Engineer: The target is flavin reductase: MAFQEIDVTKLTQNPFQLIGRDWALVTAGTPEKYNTMTVSWGNMGVMWNKNIVTAFIRPQRYTHEFLETGEFFTLSFYGEEMRKVLALCGKVSGRDVDKIAETGLNPVVNGEHIYFEQAKLVFFCKKIYRDHIRPEGFLADYIADSYPEKDYHDIYMGEILKAYIQE

The starting minibinder is: MKLDNKDILEVKIRQGEDGDSFHIVIYYEKDGEEKVLNLNARYSDGDLDITFDAQDYAALDLDEEELYELAKEVIEEYLEEEQ

This is the structural model for those sequences.
């Protein structure tokens, strides 16, 4: 199996399936020190005439620290065979557990980015904008149900610099 | 409600106007901390499909099968009480 670079404007995968159902790993930091975690929220689209992904991270997550200080991250997607790995990466903190050792994920360095060989689709991103969810913006009653502890997600928008896909 | 997990503090359920969609909020205690899980579900004719925030799932001590069964119990009990 080998990764091939793709033009993201020709992507055919359904983002609602990729993000909300298949989930993804967000991986941030440097080749020397990085962290990954599972996400099930996100966006894909166009803003500022750039192809963009958006990641949403609660402030207490370990990966938040890496996203706050780093310039680059990857967003990577997996087949069903990796579901238990994704569940573990969403359940435990990299502060407490070496997730790579516990899951058998095989890290690969590409410049300033880290991703894993097991991925089916990888976006290589540069963080170009950050903000946070503000409760003043809640226009539907159910949104507050996601924040009983008022731990509103931080927003990280990444310009997709390149993308890899494999079968 | 026949929930067997004593760590659950409260369950809220909201049925959508279409009748088949549900939003379930589960408050539970783990390691002395209160946690929340939001579930979105579609339930029709005994078929259940759920989605949930993977970050919220991180704090839950259930596997996905257990979560499916919990959501099914919550929805079915809610529907029975509506009768």
């Amino acid at each position: 199996m080998a990764f091939q670079e793709i033009d993201v404007t020709k992507l055919t995968q359904n983002p609602f399936q990729l993000i909300g159902r298949d989930w993804a790993l967000v991986t941030a930091g440097t080749p020397e020190k990085y962290n990954t975690m599972t996400v099930s929220w996100g966006n894909m689209g166009v803003m500022w005439n750039k192809n963009i992904v958006t990641a949403f991270i609660r402030p207490q997550r370990y990966t938040h620290e890496f996203l706050e200080t780093g310039e680059f991250f990857t967003l990577s997607f997996y087949g069903e065979e990796m579901r238990k790995v994704l569940a573990l990466c969403g359940k435990v903190s990299g502060r407490d557990v070496d997730k790579i050792a516990e899951t058998g994920l095989n890290p690969v360095v590409n410049g300033e980015h880290i991703y894993f060989e097991q991925a089916k689709l990888v976006f290589f991103c540069k963080k170009i904008y950050r903000d946070h969810i503000r409760p003043e913006g809640f226009l539907a009653d159910y949104i507050a149900d996601s924040y009983p502890e008022k731990d509103y997600h931080d927003i990280y928008m990444g310009e997709i610099l390149k993308a890899y896909i494999q079968e | 409600m026949k929930l067997d997990n004593k760590d659950i503090l409260e369950v809220k359920i909201r049925q959508g106007e279409d009748g088949d969609s549900f939003h379930i909020v589960i408050y539970y205690e783990k390691d002395g901390e209160e946690k929340v899980l939001n579930l979105n579900a579609r339930y029709s004719d005994g078929d259940l499909d759920i989605t949930f925030d993977a970050q919220d799932y991180a704090a839950l001590d259930l596997d996905e099968e257990e979560l499916y069964e919990l959501a099914k119990e919550v929805i079915e009990e809610y529907l029975e009480e509506e009768q």

Analyst: All structures and binding outcomes here are computed predictions, not measurements.

Engineer: If the first trial makes Glu33→Arg and Asp56→Gln in the binder, does binding suffer?

Analyst: No, predicted binding improves greatly, and this becomes the incumbent, the design that subsequent substitutions build on. Arg33 forms a salt bridge with target Glu149, where Glu33 had no steady partner. Gln56 gives up a bridge to target Arg58, but nearby binder Tyr57 now rests against target Trp23. Neither substitution can be credited alone.

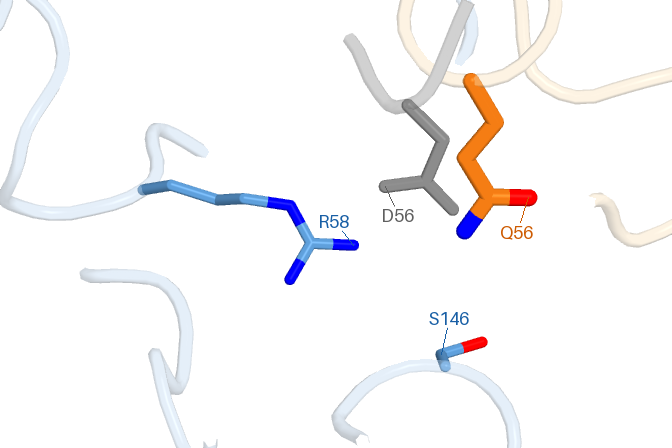
Asp56→Gln beside target Arg58 and Ser146, with the old side chain gray, the new orange and the target's residues blue. Here and below, any dashes link polar atoms that lie close in one sampled model; the description keeps to bonds found in a majority of the models.

Engineer: Is the His23→Phe, Ala58→Leu variant worse than the incumbent?

Analyst: Yes, it is predicted to be worse. Leu58, in the binder's first helix, adds contact with target Ala87, but Phe23 loses histidine's packing against target Tyr142. Binder Arg14 also loses its bridge to target Asp145.

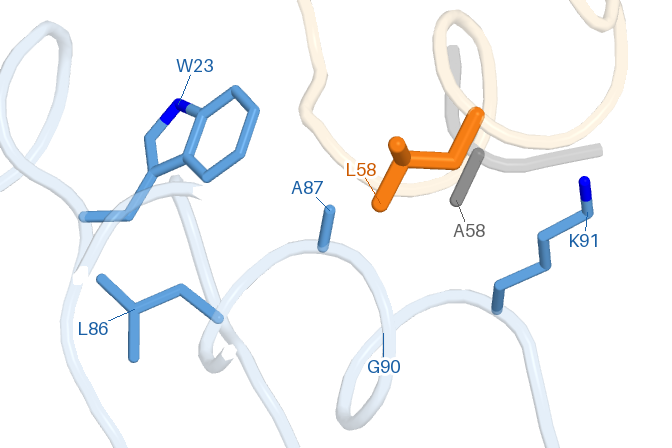
Ala58→Leu near target Ala87, Gly90 and Lys91.

Engineer: Do Gln56→Leu and Tyr57→Arg make the binder stickier?

Analyst: No, far less sticky in the prediction, with no reliable placement. Gln56 only grazed the target, whereas Tyr57 lay against target Trp23. Putting a positive charge near target Arg83 may be unfavorable.

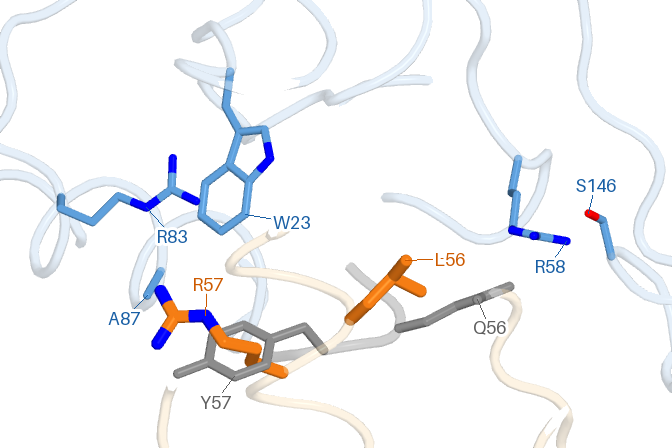
Gln56→Leu and Tyr57→Arg laid onto the earlier pose, near target Trp23, Arg58 and Arg83.

Engineer: Evaluate Lys35→Asn with Glu64→Asp: better, worse or equivalent?

Analyst: A far worse predicted binder, whose position is uncertain. Lys35 paired with target Glu149, and Glu64 with target Arg83. Removing one charge and shortening the other's reach could undermine both bridges.

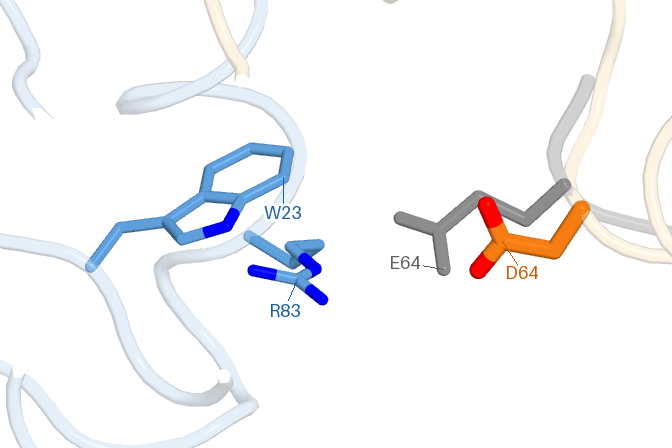
Glu64→Asp near target Trp23 and Arg83.

Engineer: Does Ala58→Ile with Glu64→Pro gain or lose affinity?

Analyst: It loses a great deal of predicted affinity, and no trustworthy complex emerges. Branched isoleucine may crowd target Gly90 and Lys91, where alanine fitted. Proline removes the charge that paired with target Arg83 and may distort the binder's second helix.

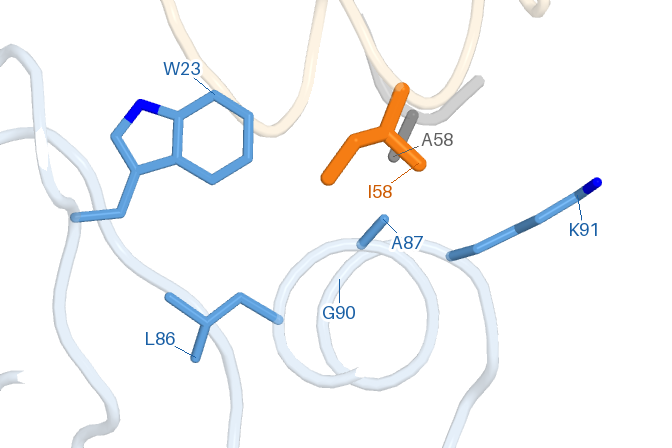
Ala58→Ile near target Ala87, Gly90 and Lys91.

Engineer: Would binding suffer with Ile26→Leu, Tyr27→Phe, Arg33→Lys and Asn38→Thr?

Analyst: Yes, modelled binding suffers. These strand substitutions look conservative, but Phe27 lacks the hydroxyl that bonded to target Asp145, Thr38 loses the hydrogen bond to that residue's backbone, and Lys33 drops the bridge to target Glu149. Binder position 26 makes no steady contact either way.

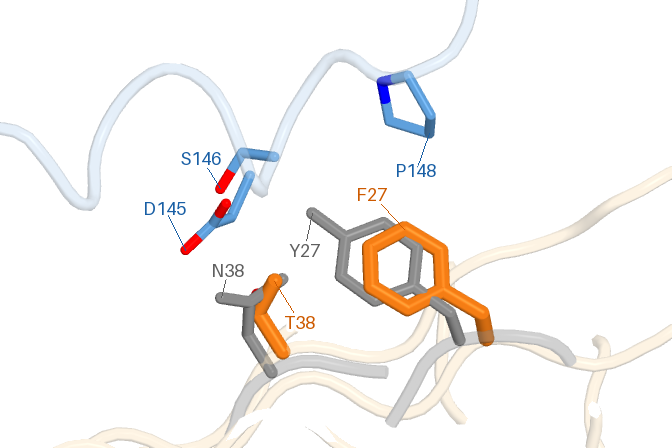
Tyr27→Phe and Asn38→Thr beside target Asp145, Ser146 and Pro148.

Engineer: Is Val25→Arg with Tyr57→Trp worse than the incumbent?

Analyst: Yes, it is computed to be worse. Arg25 adds a bridge to target Asp145, and Trp57 reaches beyond target Trp23 to Ala87 and Lys91. However, binder Lys12 and Arg14 lose their own bridges to target Asp145, suggesting that the new arginine displaces existing partners.

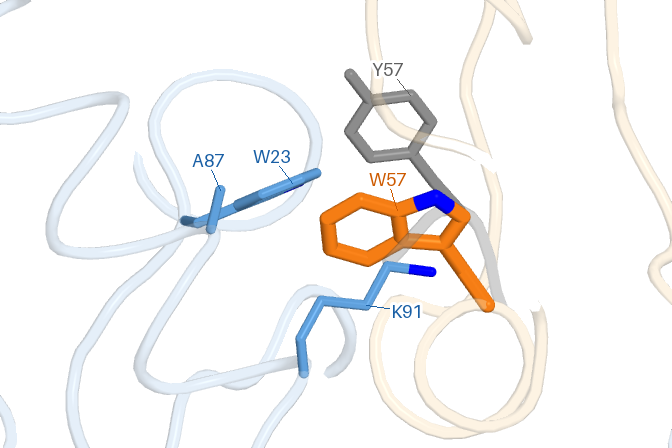
Tyr57→Trp near target Trp23, Ala87 and Lys91.

Engineer: Do Gln56→Asn and Tyr57→Gly make it stickier?

Analyst: No, it is predicted to be less sticky. Neither new residue holds a target contact, and binder Gln55 loses its hydrogen bond to target Arg61. Glycine removes the ring that met target Trp23 and may loosen the helix.

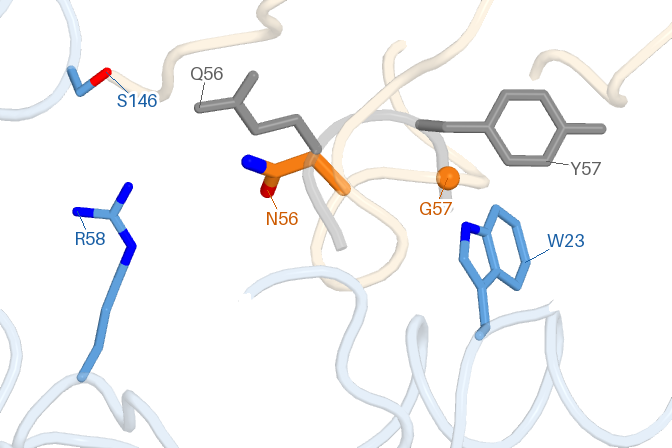
Tyr57→Gly and Gln56→Asn near target Trp23, Arg58 and Ser146.

Engineer: How do you rate Val25→Lys with Phe52→Met?

Analyst: Far worse in predicted binding, with no dependable pose. Val25 sat against target Asp145 and Phe52 against target Trp23. Both replacements are more flexible and may define those surfaces less well, though that is conjecture.

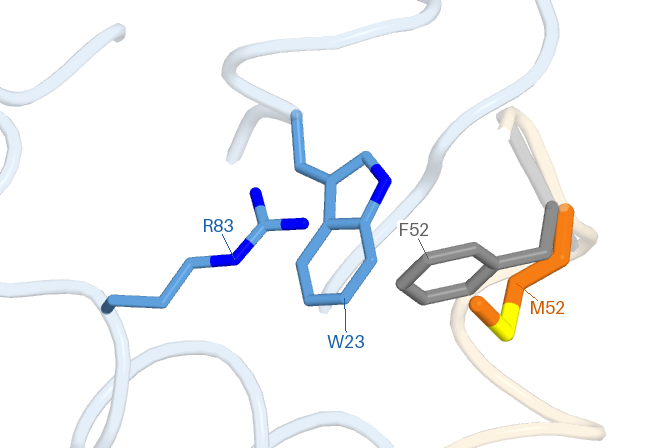
Phe52→Met near target Trp23 and Arg83.

Engineer: Explain whether Leu39→Ala with Gln55→Glu gains or loses affinity.

Analyst: It gains predicted affinity and becomes the incumbent. Gln55 hydrogen-bonded to target Arg61 and the backbone of target Thr38. Glu55 instead forms a salt bridge with that arginine and touches target Met37. Charge pairing is a plausible reason, but Ala39, though without steady target contact, could contribute indirectly.

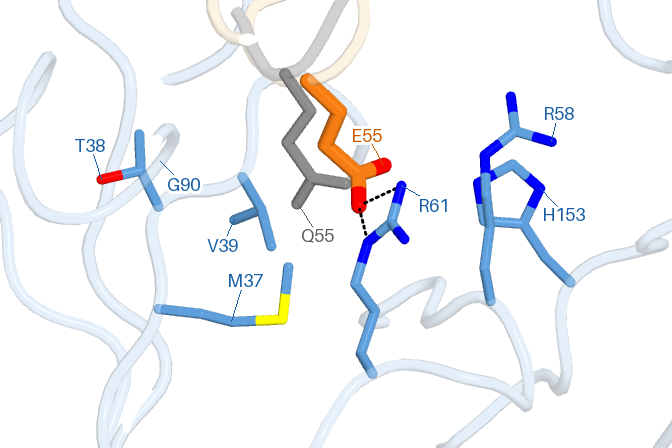
Gln55→Glu among target Met37, Thr38, Arg58 and Arg61.

Engineer: Would Tyr27→Ser, Asn38→Gly, Thr51→His and Tyr57→Ile hurt binding?

Analyst: Yes, predicted binding suffers badly. His51 and Ile57 still meet target Arg21 and Trp23 respectively, but the smaller Ser27 and Gly38 lose the hydrogen bonds to target Asp145. Binder Phe52 also parts from target Trp23, and binder Asp53 loses its bond to target Trp41.

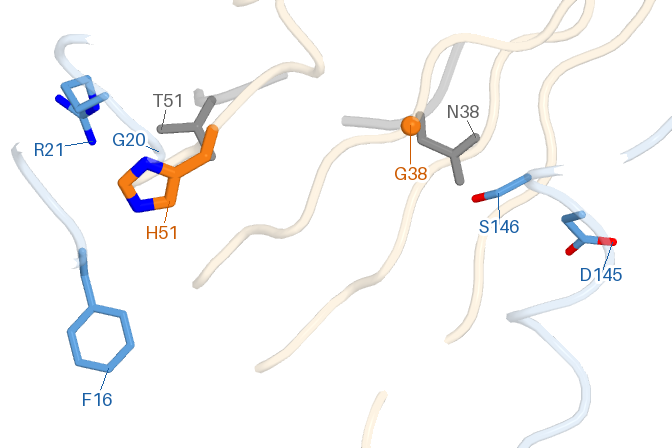
Thr51→His and Asn38→Gly with target Gly20, Arg21 and Asp145.

Engineer: Is a variant with Glu34→Lys, Val36→Ser, Thr51→Val and Phe52→Pro worse?

Analyst: No, it is predicted to be better, and it becomes the incumbent. Ser36 keeps valine's contact with target Pro148 and adds a hydrogen bond to the backbone of target Asp145. Lys34 only brushes target Glu149, but may relieve repulsion. Val51 and Pro52 preserve packing against target Arg21 and Trp23. Their separate contributions are unknown.

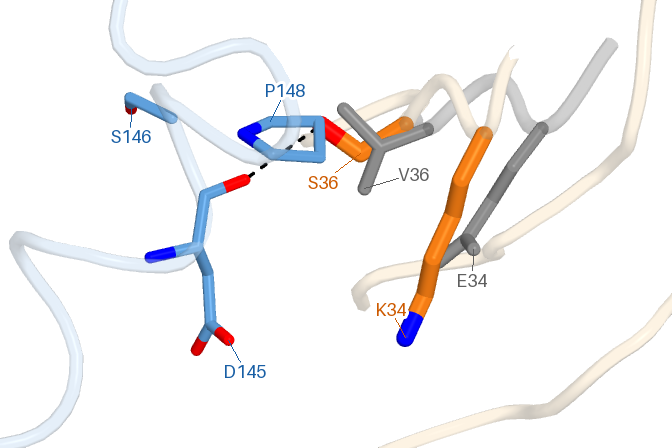
Val36→Ser and Glu34→Lys near target Asp145, Ser146 and Pro148.

Engineer: Do Asn38→Tyr and Ala58→Val make that design stickier?

Analyst: No, far less sticky as modelled. Tyr38 trades the backbone bond at target Asp145 for contact with target Ser146, and binder Tyr27 loses its packing. Val58 keeps target Lys91 but loses Gly90. Both sites may have little room for added bulk.

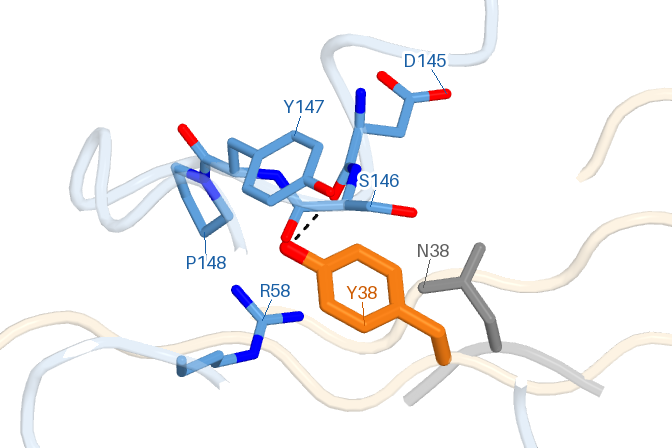
Asn38→Tyr beside target Asp145, Ser146 and Pro148.

Engineer: Evaluate Ser36→Met, Pro52→Ile, Glu55→Ser and Glu64→Thr.

Analyst: A far worse predicted binder, which cannot be placed with confidence. The substitutions remove the hydroxyl bonded to target Asp145 and the charges paired with target Arg58, Arg61 and Arg83, and reshape the surface facing target Trp23. Any of these could matter.

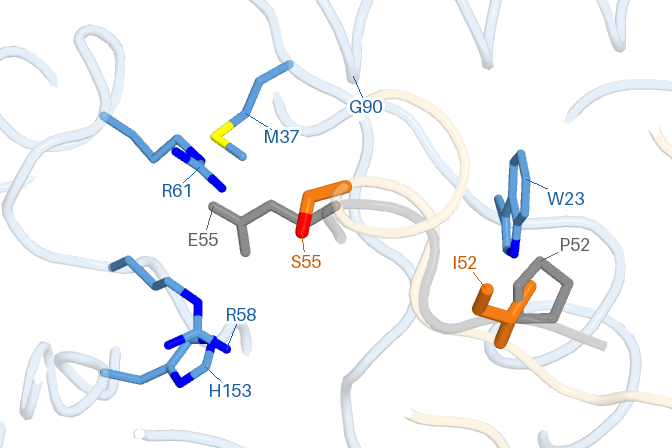
Glu55→Ser and Pro52→Ile with target Trp23, Arg58 and Arg61.

Engineer: Does Arg14→Lys with Lys35→Phe gain or lose affinity?

Analyst: It loses predicted affinity. On the first strand, Lys14 keeps neither arginine's bridge to target Asp145 nor its contact with target Tyr142, so charge alone seems insufficient. Phe35 gives up the bridge to target Glu149 and merely skims target Pro148.

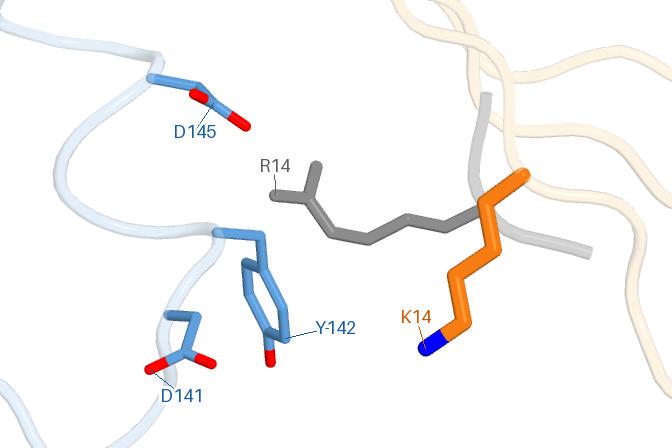
Arg14→Lys near target Asp141, Tyr142 and Asp145.

Engineer: Would binding suffer with Tyr27→Trp and Ala54→Gln?

Analyst: Yes, severely in the prediction, and the binder sits differently. Ala54 nestled against target Trp23 and Ser40. Gln54 instead bonds to target Arg61 and the backbone around target Gly90, perhaps because it cannot fit the original niche. Trp27 touches target Pro148 but loses Asp145.

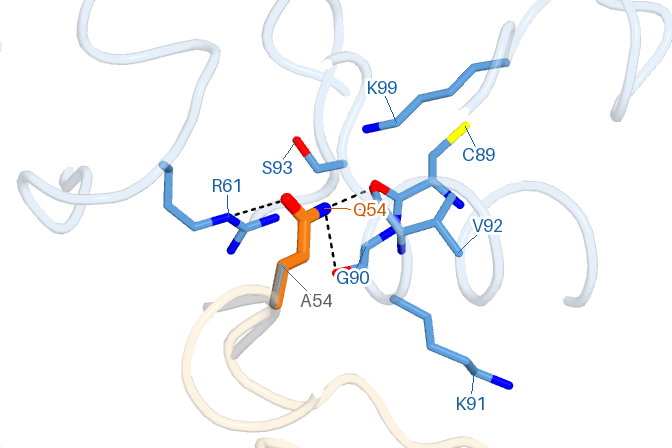
Ala54→Gln, with the old binder laid onto the new pose, near target Arg61, Cys89, Gly90 and Val92.

Engineer: Is the Glu10→Lys, Glu80→Ala variant worse?

Analyst: No, predicted binding is comparable, and the incumbent stays. Neither position steadily touches the target before or after. Binder Asp61 loses its bridge to target Lys91 at no evident cost.

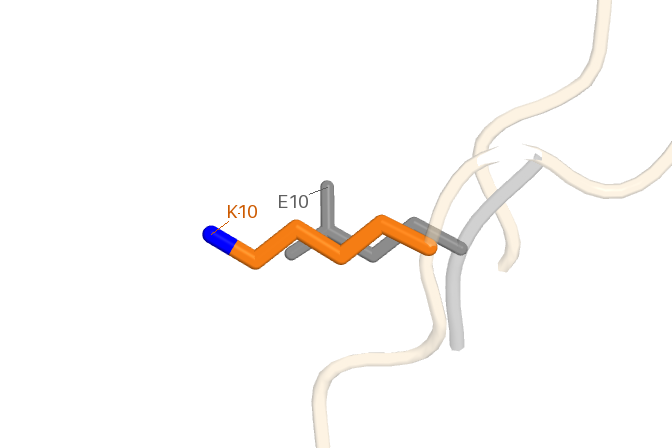
Glu10→Lys, with no target residue close enough to draw.

Engineer: Which design is best overall?

Analyst: The one carrying Glu33→Arg, Glu34→Lys, Val36→Ser, Leu39→Ala, Thr51→Val, Phe52→Pro, Gln55→Glu and Asp56→Gln. It has a confidently modelled interface and is predicted to bind far better than the start: MKLDNKDILEVKIRQGEDGDSFHIVIYYEKDGRKKSLNANARYSDGDLDIVPDAEQYAALDLDEEELYELAKEVIEEYLEEEQ

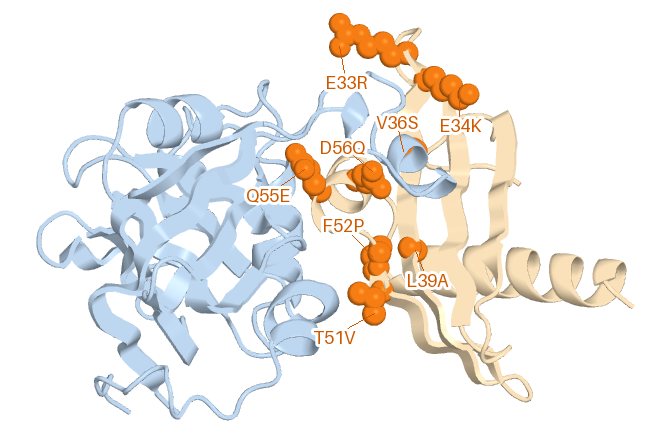
The final complex, with the target pale blue, the binder pale orange and side chains that differ from the start as orange spheres.

Engineer: What does this target want from a binder?

Analyst: The predictions favor a polar network around target Asp145: positive charges from binder Lys12 and Arg14, and hydrogen bonds from binder Tyr27, Ser36 and Asn38. Alongside, binder Arg14 and His23 cover target Tyr142, while binder Lys35 pairs with target Glu149.

They also favor acids opposite the target's arginines: binder Asp49 for Arg21, binder Glu55 for Arg58 and Arg61, and binder Glu64 for Arg83. Target Trp23 takes nonpolar packing from binder Pro52, Ala54 and Tyr57, so position 52 need not be aromatic.

Designs fare worse in prediction when they enlarge binder Ala54 or Ala58, put a long positive side chain at position 25, or strip hydrogen bonding from positions 27 and 38. Because every trial combines substitutions, these preferences remain inferences.